Target, a thioredoxin domain-containing protein from a viral metagenome: MPQPIIEDTISLQAFLDLLKTNQGLIILKFGAEWCGPCKKIEQQVYAGFNQMPMNVQPIIVDVDDSFELYAFLKSKKMVKSIPTLLCYEKGNVSYVPDHVVVGANVDEINTFFQECFNKAKDLLH

Starting design, a minibinder of 91 residues: SLRELSREQREQLIRLILEIMAEVNGEEPGEETFEMLQSMSDEELRMLFRYYLDKLDEQDEESDEEYQELFRERRRERAAEENDHEEKESQ

Predicted complex (target, then binder):
Amino acid sequence: MPQPIIEDTISLQAFLDLLKTNQGLIILKFGAEWCGPCKKIEQQVYAGFNQMPMNVQPIIVDVDDSFELYAFLKSKKMVKSIPTLLCYEKGNVSYVPDHVVVGANVDEINTFFQECFNKAKDLLH
Amino acid sequence: SLRELSREQREQLIRLILEIMAEVNGEEPGEETFEMLQSMSDEELRMLFRYYLDKLDEQDEESDEEYQELFRERRRERAAEENDHEEKESQ
Repeated sequence: MPQPIIEDTISLQAFLDLLKTNQGLIILKFGAEWCGPCKKIEQQVYAGFNQMPMNVQPIIVDVDDSFELYAFLKSKKMVKSIPTLLCYEKGNVSYVPDHVVVGANVDEINTFFQECFNKAKDLLH
Repeated sequence: SLRELSREQREQLIRLILEIMAEVNGEEPGEETFEMLQSMSDEELRMLFRYYLDKLDEQDEESDEEYQELFRERRRERAAEENDHEEKESQ
């Protein structure tokens, strides 16, 4: 079981602080209530999060609530559209992610979660 | 419906919109713009924020390439780290 999913508003500074104490992976999913493609993958994303090991911190970022974090990452070209998932591995304290998947393609999202799962398991050993 | 913004969140969002407008338009917004934003609903502010942020992103193609190179560089660094790890394990 991973860490509980953070769905509350998260500031840019809080995100950067989380990177400093990351014990495995931090995975962000960017979306919004008005986003049709985001809704289509919602179940798949929750299932992917719930399969992660204990050293994974999932975060759901609503761009209309956590707009400071969203604006920063978009301005840095790390998030171009929604939905987008970003993964930050232990030791990465920069805003540049280690793994990215953009859009709502089921197979690409499955591949992203498999990569994250494998890395998280390796970091437990 | 979306979560209601707190007073602090509205102030943050308005300041952020003004900063983005300034960059997109090439000049600081006037007092009338500030007053207009203060009169808007949470939903109107969110829509305006997304509009201007998208517009700024569209204008910044050179920065786009620079930051994509940062992402590719990180992938190369991660590959190098994996090779070092494998080398140590095989010793």

The binder's first and third helices cover a hydrophobic patch formed by the target's F67, Y70 and A71, flanked by acidic D64 and D65 and basic K74 and K77. Its fourth helix reaches the target's M78, K80 and the stretch from V96 to V100. All structures and binding effects described here come from computation, not from measurement.

Each design is compared with the reference, the best design so far, which at first is the starting design.

## Design 1

Binder R3 hydrogen-bonds to target T9, binder D64 pairs with target K80, and binder R78 forms salt bridges with target E89 and D98. What follows from R3→H, D64→S and R78→K?

Prediction: The design is expected to bind more weakly. H3 hydrogen-bonds to target D65 instead of T9, while S64 and K78 find no lasting partner. The lost salt bridges are a likely cost, though no single edit can be blamed.

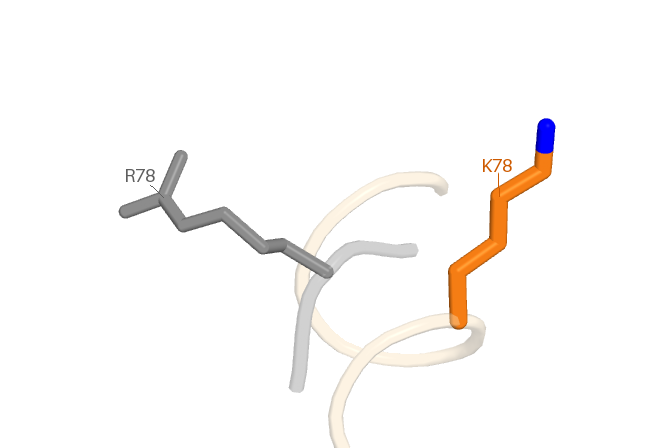
R78→K, with the old binder overlaid on the new pose, the old side chain gray and the new orange; target residues, blue in close-ups, are too distant to appear. In every panel, a dashed line is a polar contact in that particular model; a bond that most other predictions lack is treated as absent in the text.

## Design 2

In the binder's third helix, R46 engages target D64 and D65, L53 rests against target Y70, A71 and K74, and D57 pairs with target K74 and K77. How do R46→K, L53→K and D57→M fare?

Prediction: This binder is predicted to bind much more weakly, and it cannot be placed reliably on the target. Putting a charge on the hydrophobic patch while removing the acid between two target lysines is a plausible cause.

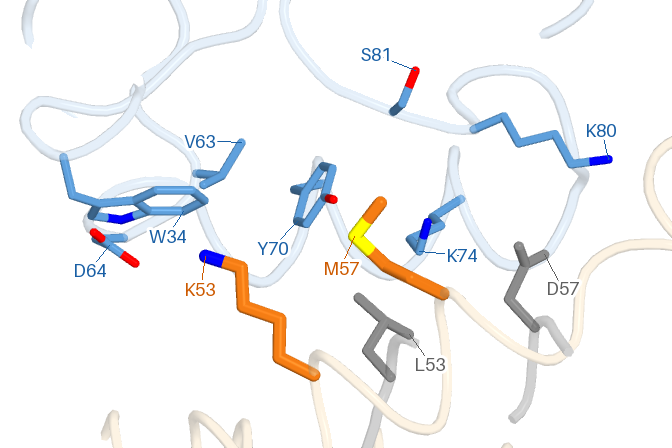
L53→K and D57→M, overlaid on the reference pose near target Y70, K74 and K80.

## Design 3

Binder R50, in the third helix, lies against target W34 and forms a salt bridge with target D64. What does R50→Y do?

Prediction: It yields a design expected to bind more weakly. The tyrosine touches target W34, V63 and Y70 and hydrogen-bonds to D64 and the V63 backbone. These gains apparently do not repay the lost charge pair and the contacts that binder L2, R3 and Q12 give up.

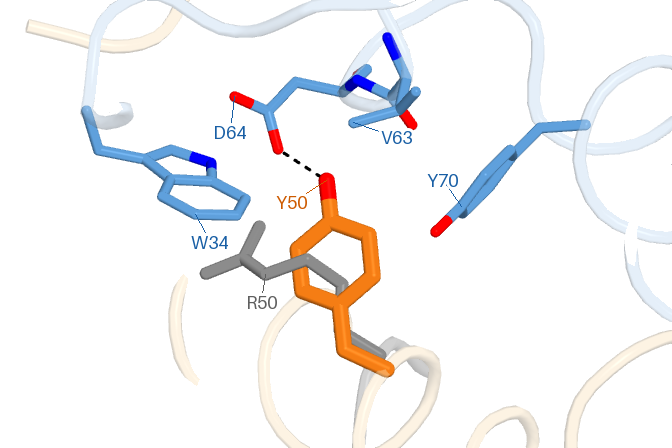
R50→Y among target W34, V63, D64 and Y70.

## Design 4

Binder R46 hydrogen-bonds to the backbone of target D64 and pairs with target D65. What is the effect of R46→H?

Prediction: The histidine version is predicted to bind more weakly. H46 still touches target D64 but makes neither polar interaction, probably because histidine is shorter and mostly uncharged.

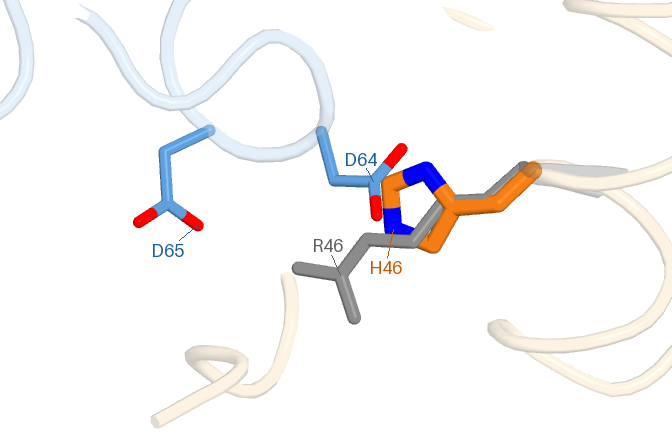
R46→H beside target D64 and D65.

## Design 5

The binder's own D64, in its fourth helix, forms a salt bridge with target K80. How does D64→E compare?

Prediction: The design is predicted to bind more tightly and becomes the reference. E64 keeps the salt bridge, and binder F71 gains contact with target M78. The extra methylene may let the helix settle while the charges stay paired.

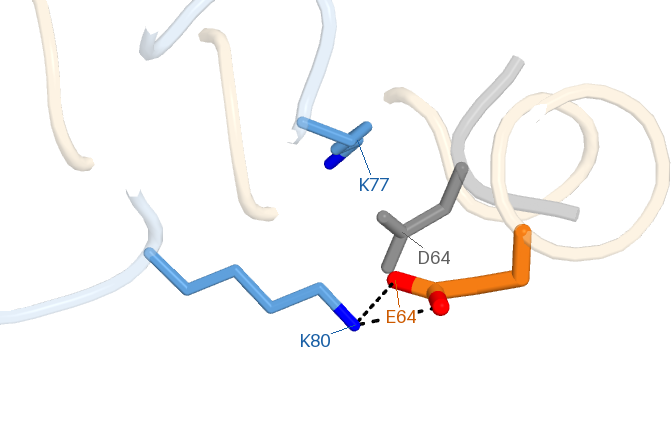
Binder D64→E with target K77 and K80.

## Design 6

Binder R3 engages target T9 and D65, L16 in the first helix covers target F67 and A71, and L70 in the fourth grazes target M78 and V96. What comes of R3→N, L16→Y and L70→D?

Prediction: Together they give a binder expected to bind far more weakly, with no dependable model of the complex. Tyrosine may crowd the patch around target F67, and aspartate is a poor match for nonpolar neighbours, but these effects cannot be separated.

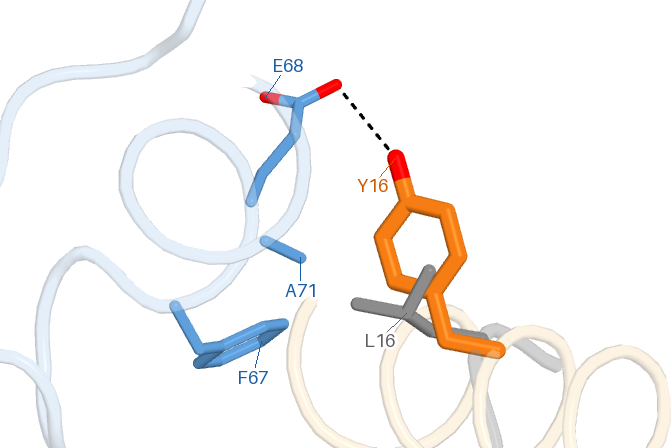
L16→Y near target F67, E68 and A71.

## Design 7

Binder S1 brushes target E33, L53 sits on target Y70, A71 and K74, and D57 bridges target K74 and K77. What happens with S1→N, L53→Y and D57→N?

Prediction: The binder shifts and is predicted to bind much more weakly. N1 has no stable partner, Y53 reaches target W34, Y70 and I82, and N57 only skims target K80 and S81. The bulkier ring and the loss of the D57 salt bridges may together displace the third helix.

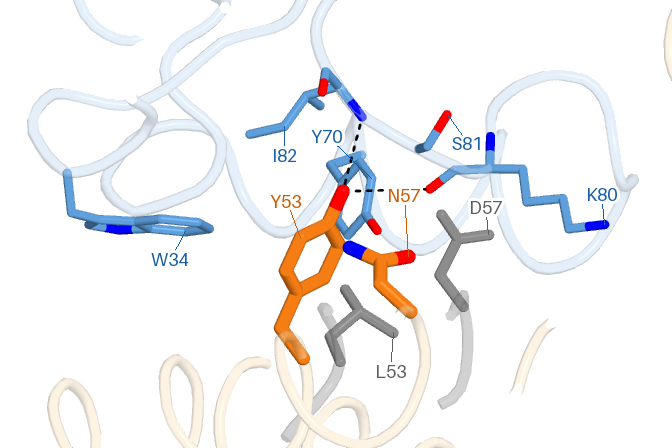
L53→Y and D57→N near target W34, Y70, K80, S81 and I82, with the old binder overlaid on the new pose.

## Design 8

Binder R46 engages both the backbone of target D64 and the charge of target D65. How does R46→Y fare?

Prediction: With tyrosine, the design is expected to bind more weakly. Y46 preserves the backbone hydrogen bond and the packing but forms no salt bridge, and binder R3 lets go of target T9. As with histidine, the result suggests that positive charge helps beside this acidic loop.

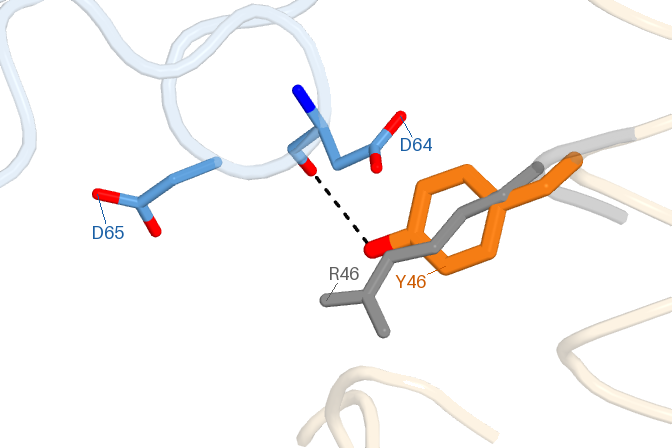
R46→Y beside target D64 and D65.

## Design 9

Binder R3 contacts target T9 and D65, D60 in the third helix touches target K77, and L70 lies at the fringe of target M78 and V96. What do R3→K, D60→N and L70→P do?

Prediction: This design is predicted to bind more tightly, and all three edits enter the reference. K3 keeps the hydrogen bond to target T9 but not the D65 salt bridge, and N60 retains a backbone hydrogen bond with target K77. P70 nestles against target M78 and V96, and binder E62 now touches target K77. Closer nonpolar packing may contribute, though no edit is tested alone.

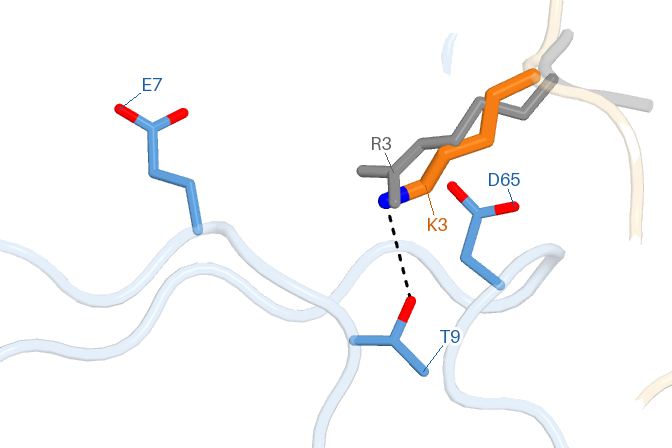
R3→K with target E7, T9 and D65.

## Design 10

Binder Y67, in the fourth helix, leans on target K77 and K80. What follows from Y67→W?

Prediction: The design is expected to bind more weakly. W67 keeps both contacts and adds a hydrogen bond to the target K77 backbone, while binder K3 gains a salt bridge with target D65. The contacts do not explain the decline.

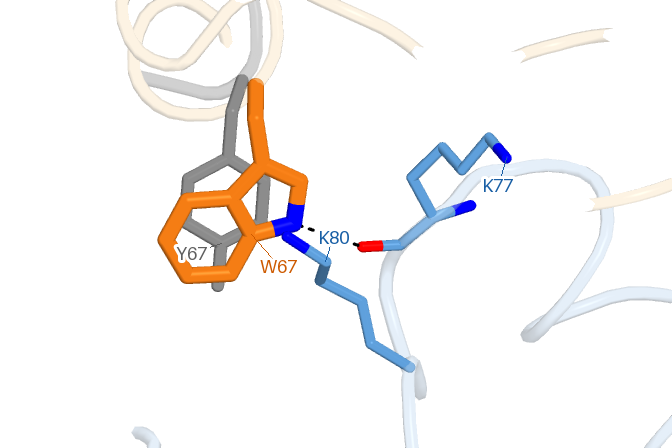
Y67→W against target K77 and K80.

## Design 11

Binder E11, in the first helix, has no regular target partner, while R46 and R50 pair with target D65 and D64, respectively. What is the effect of E11→K, R46→Y and R50→H?

Prediction: The combination is predicted to bind far more weakly. K11 stays unengaged, and Y46 and H50 both hydrogen-bond to target D64, but their salt bridges are gone. The binder shifts and loses fourth-helix contacts. Removing both positive charges from beside the acidic loop may be responsible.

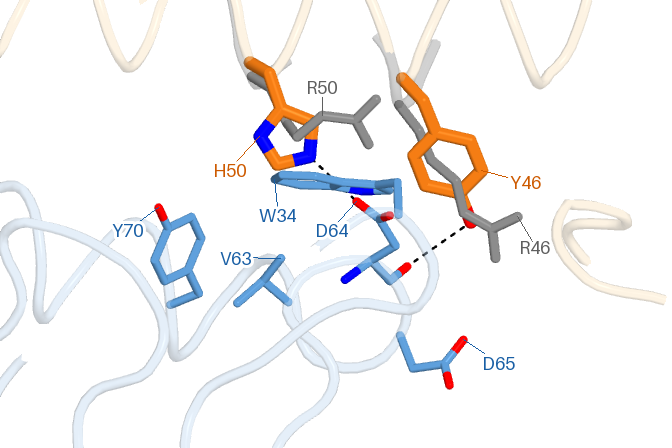
R50→H and R46→Y with target W34, D64 and D65.

## Design 12

Binder Q12, in the first helix, touches target F67 and hydrogen-bonds to target E68. How does Q12→E compare?

Prediction: It is predicted to bind about as tightly, so the reference stands. E12 loses those contacts and puts a negative charge near target E68. A new contact between binder L5 and target F67 may offset the cost.

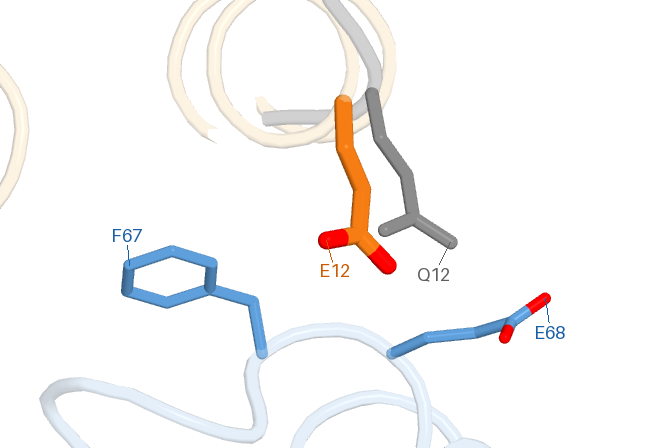
Q12→E near target F67 and E68.

## Design 13

Binder L16 covers target F67 and A71, nearby E19 makes no lasting contact, and Y67 rests on target K77 and K80. What comes of L16→V, E19→A and Y67→W?

Prediction: The resulting binder is expected to bind more weakly. V16 touches target F67 and E68 but not A71, A19 stays free, and W67 extends to target V100 and V102. Thinner cover of the hydrophobic patch, plus loss of the salt bridge from binder R46 to target D65, may matter, although Y67→W is also unfavorable alone.

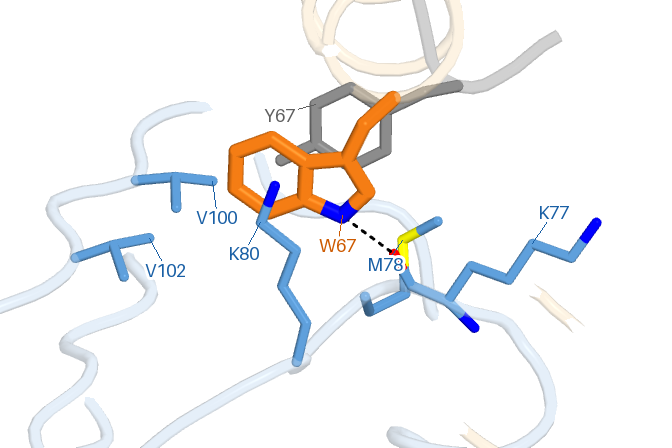
Y67→W among target K77, M78, K80, V100 and V102.

## Design 14

Binder S1 grazes target E33, K3 hydrogen-bonds to target T9, and Y67 lies along target K77 and K80. What happens with S1→K, K3→I and Y67→Q?

Prediction: This design is predicted to bind much more weakly, and its position on the target is uncertain. Isoleucine has no side-chain hydrogen-bond donor, and glutamine offers the target lysines no flat ring, so either edit could contribute.

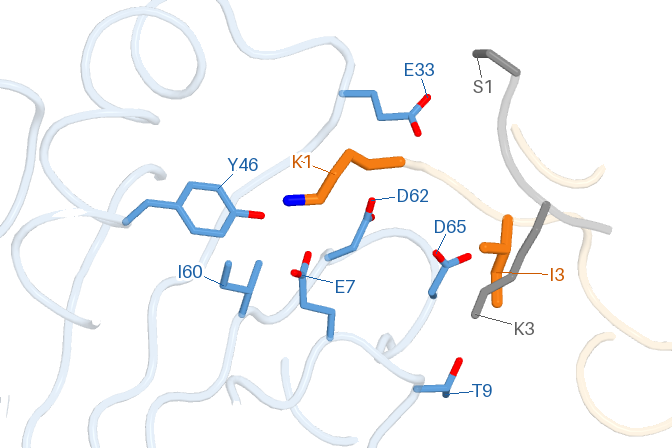
S1→K and K3→I, overlaid on the reference pose near target E7, T9, E33 and D65.

## Design 15

Binder L2 touches target E33, F49 in the third helix spans target F67, Y70 and A71, and E81 in the fourth has no stable partner. How do L2→K, F49→A and E81→L fare?

Prediction: The design is expected to bind more weakly. K2 only brushes target D64, A49 reaches just target F67, and L81 remains free. The binder shifts, with its E8 and Q9 making new contacts, perhaps because removing the ring leaves a hollow over the hydrophobic patch.

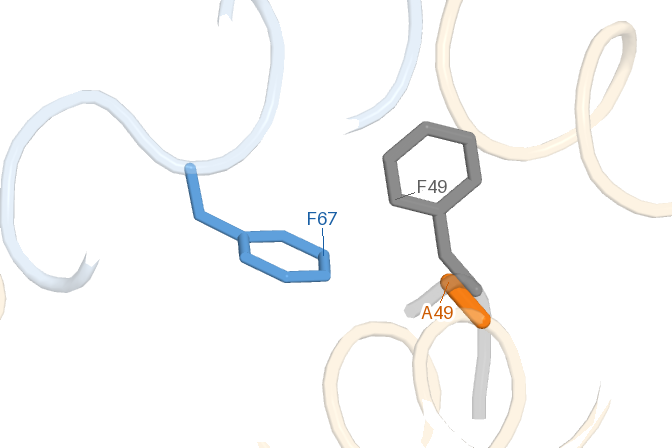
F49→A beside target F67, with the old binder overlaid on the new pose.

## Design 16

Binder E81 makes no persistent contact with the target. What does the charge reversal E81→R do?

Prediction: Computed binding is essentially unchanged, and the edit is not kept. R81 only grazes target K90 and G91, so the position is probably too peripheral for its charge to matter much.

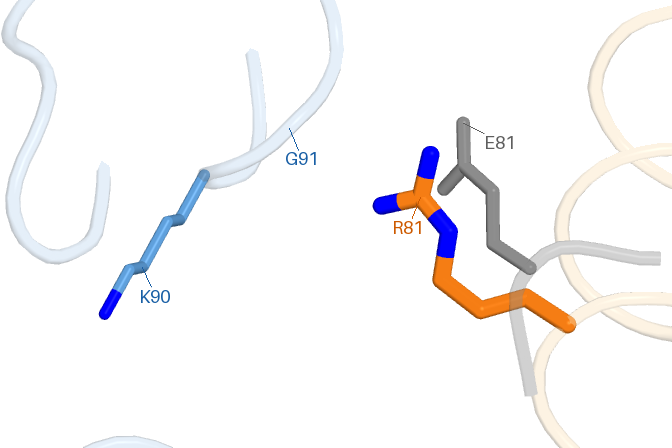
E81→R near target K90 and G91.

## Design 17

Binder L2 touches target E33, F49 covers the hydrophobic patch, and R74 in the fourth helix touches target N92 and pairs with target D98. What follows from L2→D, F49→M and R74→K?

Prediction: The binder docks differently and is predicted to bind far more weakly. D2 sits at the edge of the target's like-charged D64 and D65, M49 keeps target F67 and A71 but misses Y70, and binder K74 touches only target V96. Reduced packing and poorer charge matching probably combine.

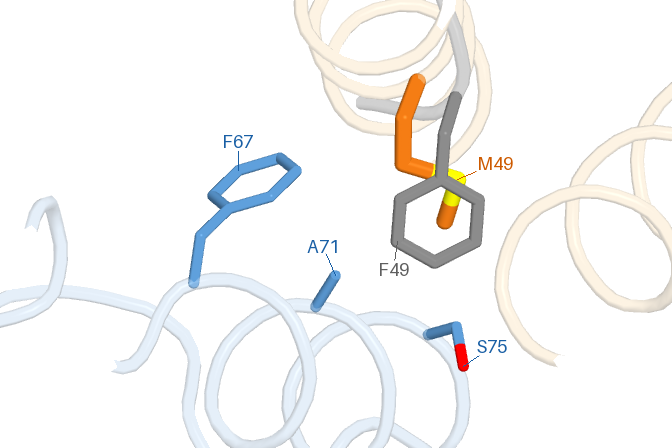
F49→M near target F67, A71 and S75, with the old binder overlaid on the new pose.

## Design 18

Binder R50 engages target W34 and D64, E61 in a loop has no lasting partner, and Y67 rests on target K77 and K80. What is the effect of R50→H, E61→A and Y67→W?

Prediction: The design is predicted to bind more tightly and becomes the reference. H50 fits against target V63 and Y70 and hydrogen-bonds to target D64, while A61 brushes target K77. W67 keeps both lysine contacts, hydrogen-bonds to the target K77 backbone and reaches target V102. Since Y67→W is unfavorable alone and R50→H also appears in design 11, the benefit seems to depend on context, and no one edit can take the credit.

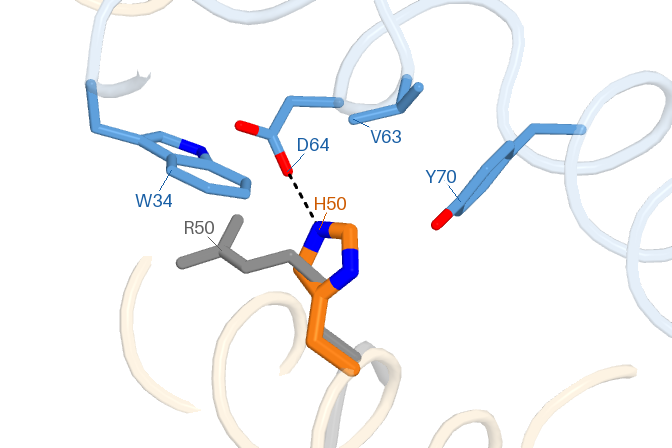
R50→H among target W34, V63, D64 and Y70.

## What the predictions favor

Design 18 is the best overall and is predicted to bind far more tightly than the start. It carries R3→K, R50→H, D60→N, E61→A, D64→E, Y67→W and L70→P.

Final sequence: SLKELSREQREQLIRLILEIMAEVNGEEPGEETFEMLQSMSDEELRMLFHYYLDKLDEQNAESEEEWQEPFRERRRERAAEENDHEEKESQ

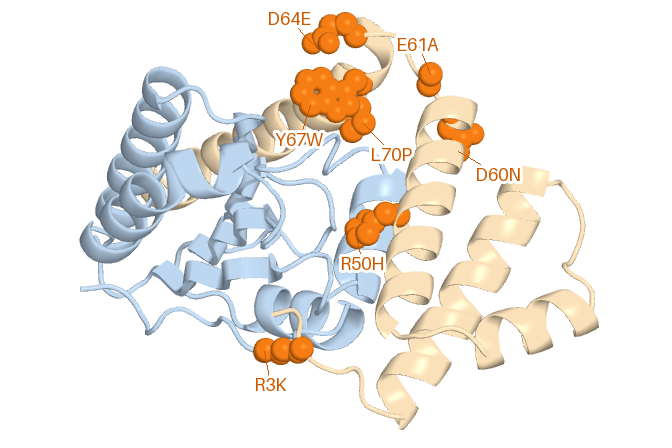
The final complex, with the target pale blue, the binder pale orange and side chains that differ from the start as orange spheres.

Over the target's F67, Y70 and A71, the predictions favor nonpolar binder side chains: leucines at 13, 16 and 53 around phenylalanine at 49. Beside the target's acidic loop, they prefer arginine at binder position 46 to histidine or tyrosine, although its salt bridge with target D65 is absent from the final model. Position 50 suits arginine, or histidine together with A61 and W67. Binder D54 and D57 supply acids for target K74, with D57 also pairing with target K77.

Along the binder's fourth helix, the favored arrangement has glutamate at 64, an aromatic ring at 67, P70 and F71 on the nonpolar surface around target M78, and R74 and R78 paired with target D98.

The designs to avoid, judging mostly from combined edits, shrink, enlarge or charge the central hydrophobic residues, or remove several salt bridges at once. Extra contacts alone do not ensure tighter predicted binding, so each edit is best judged alongside those that accompany it.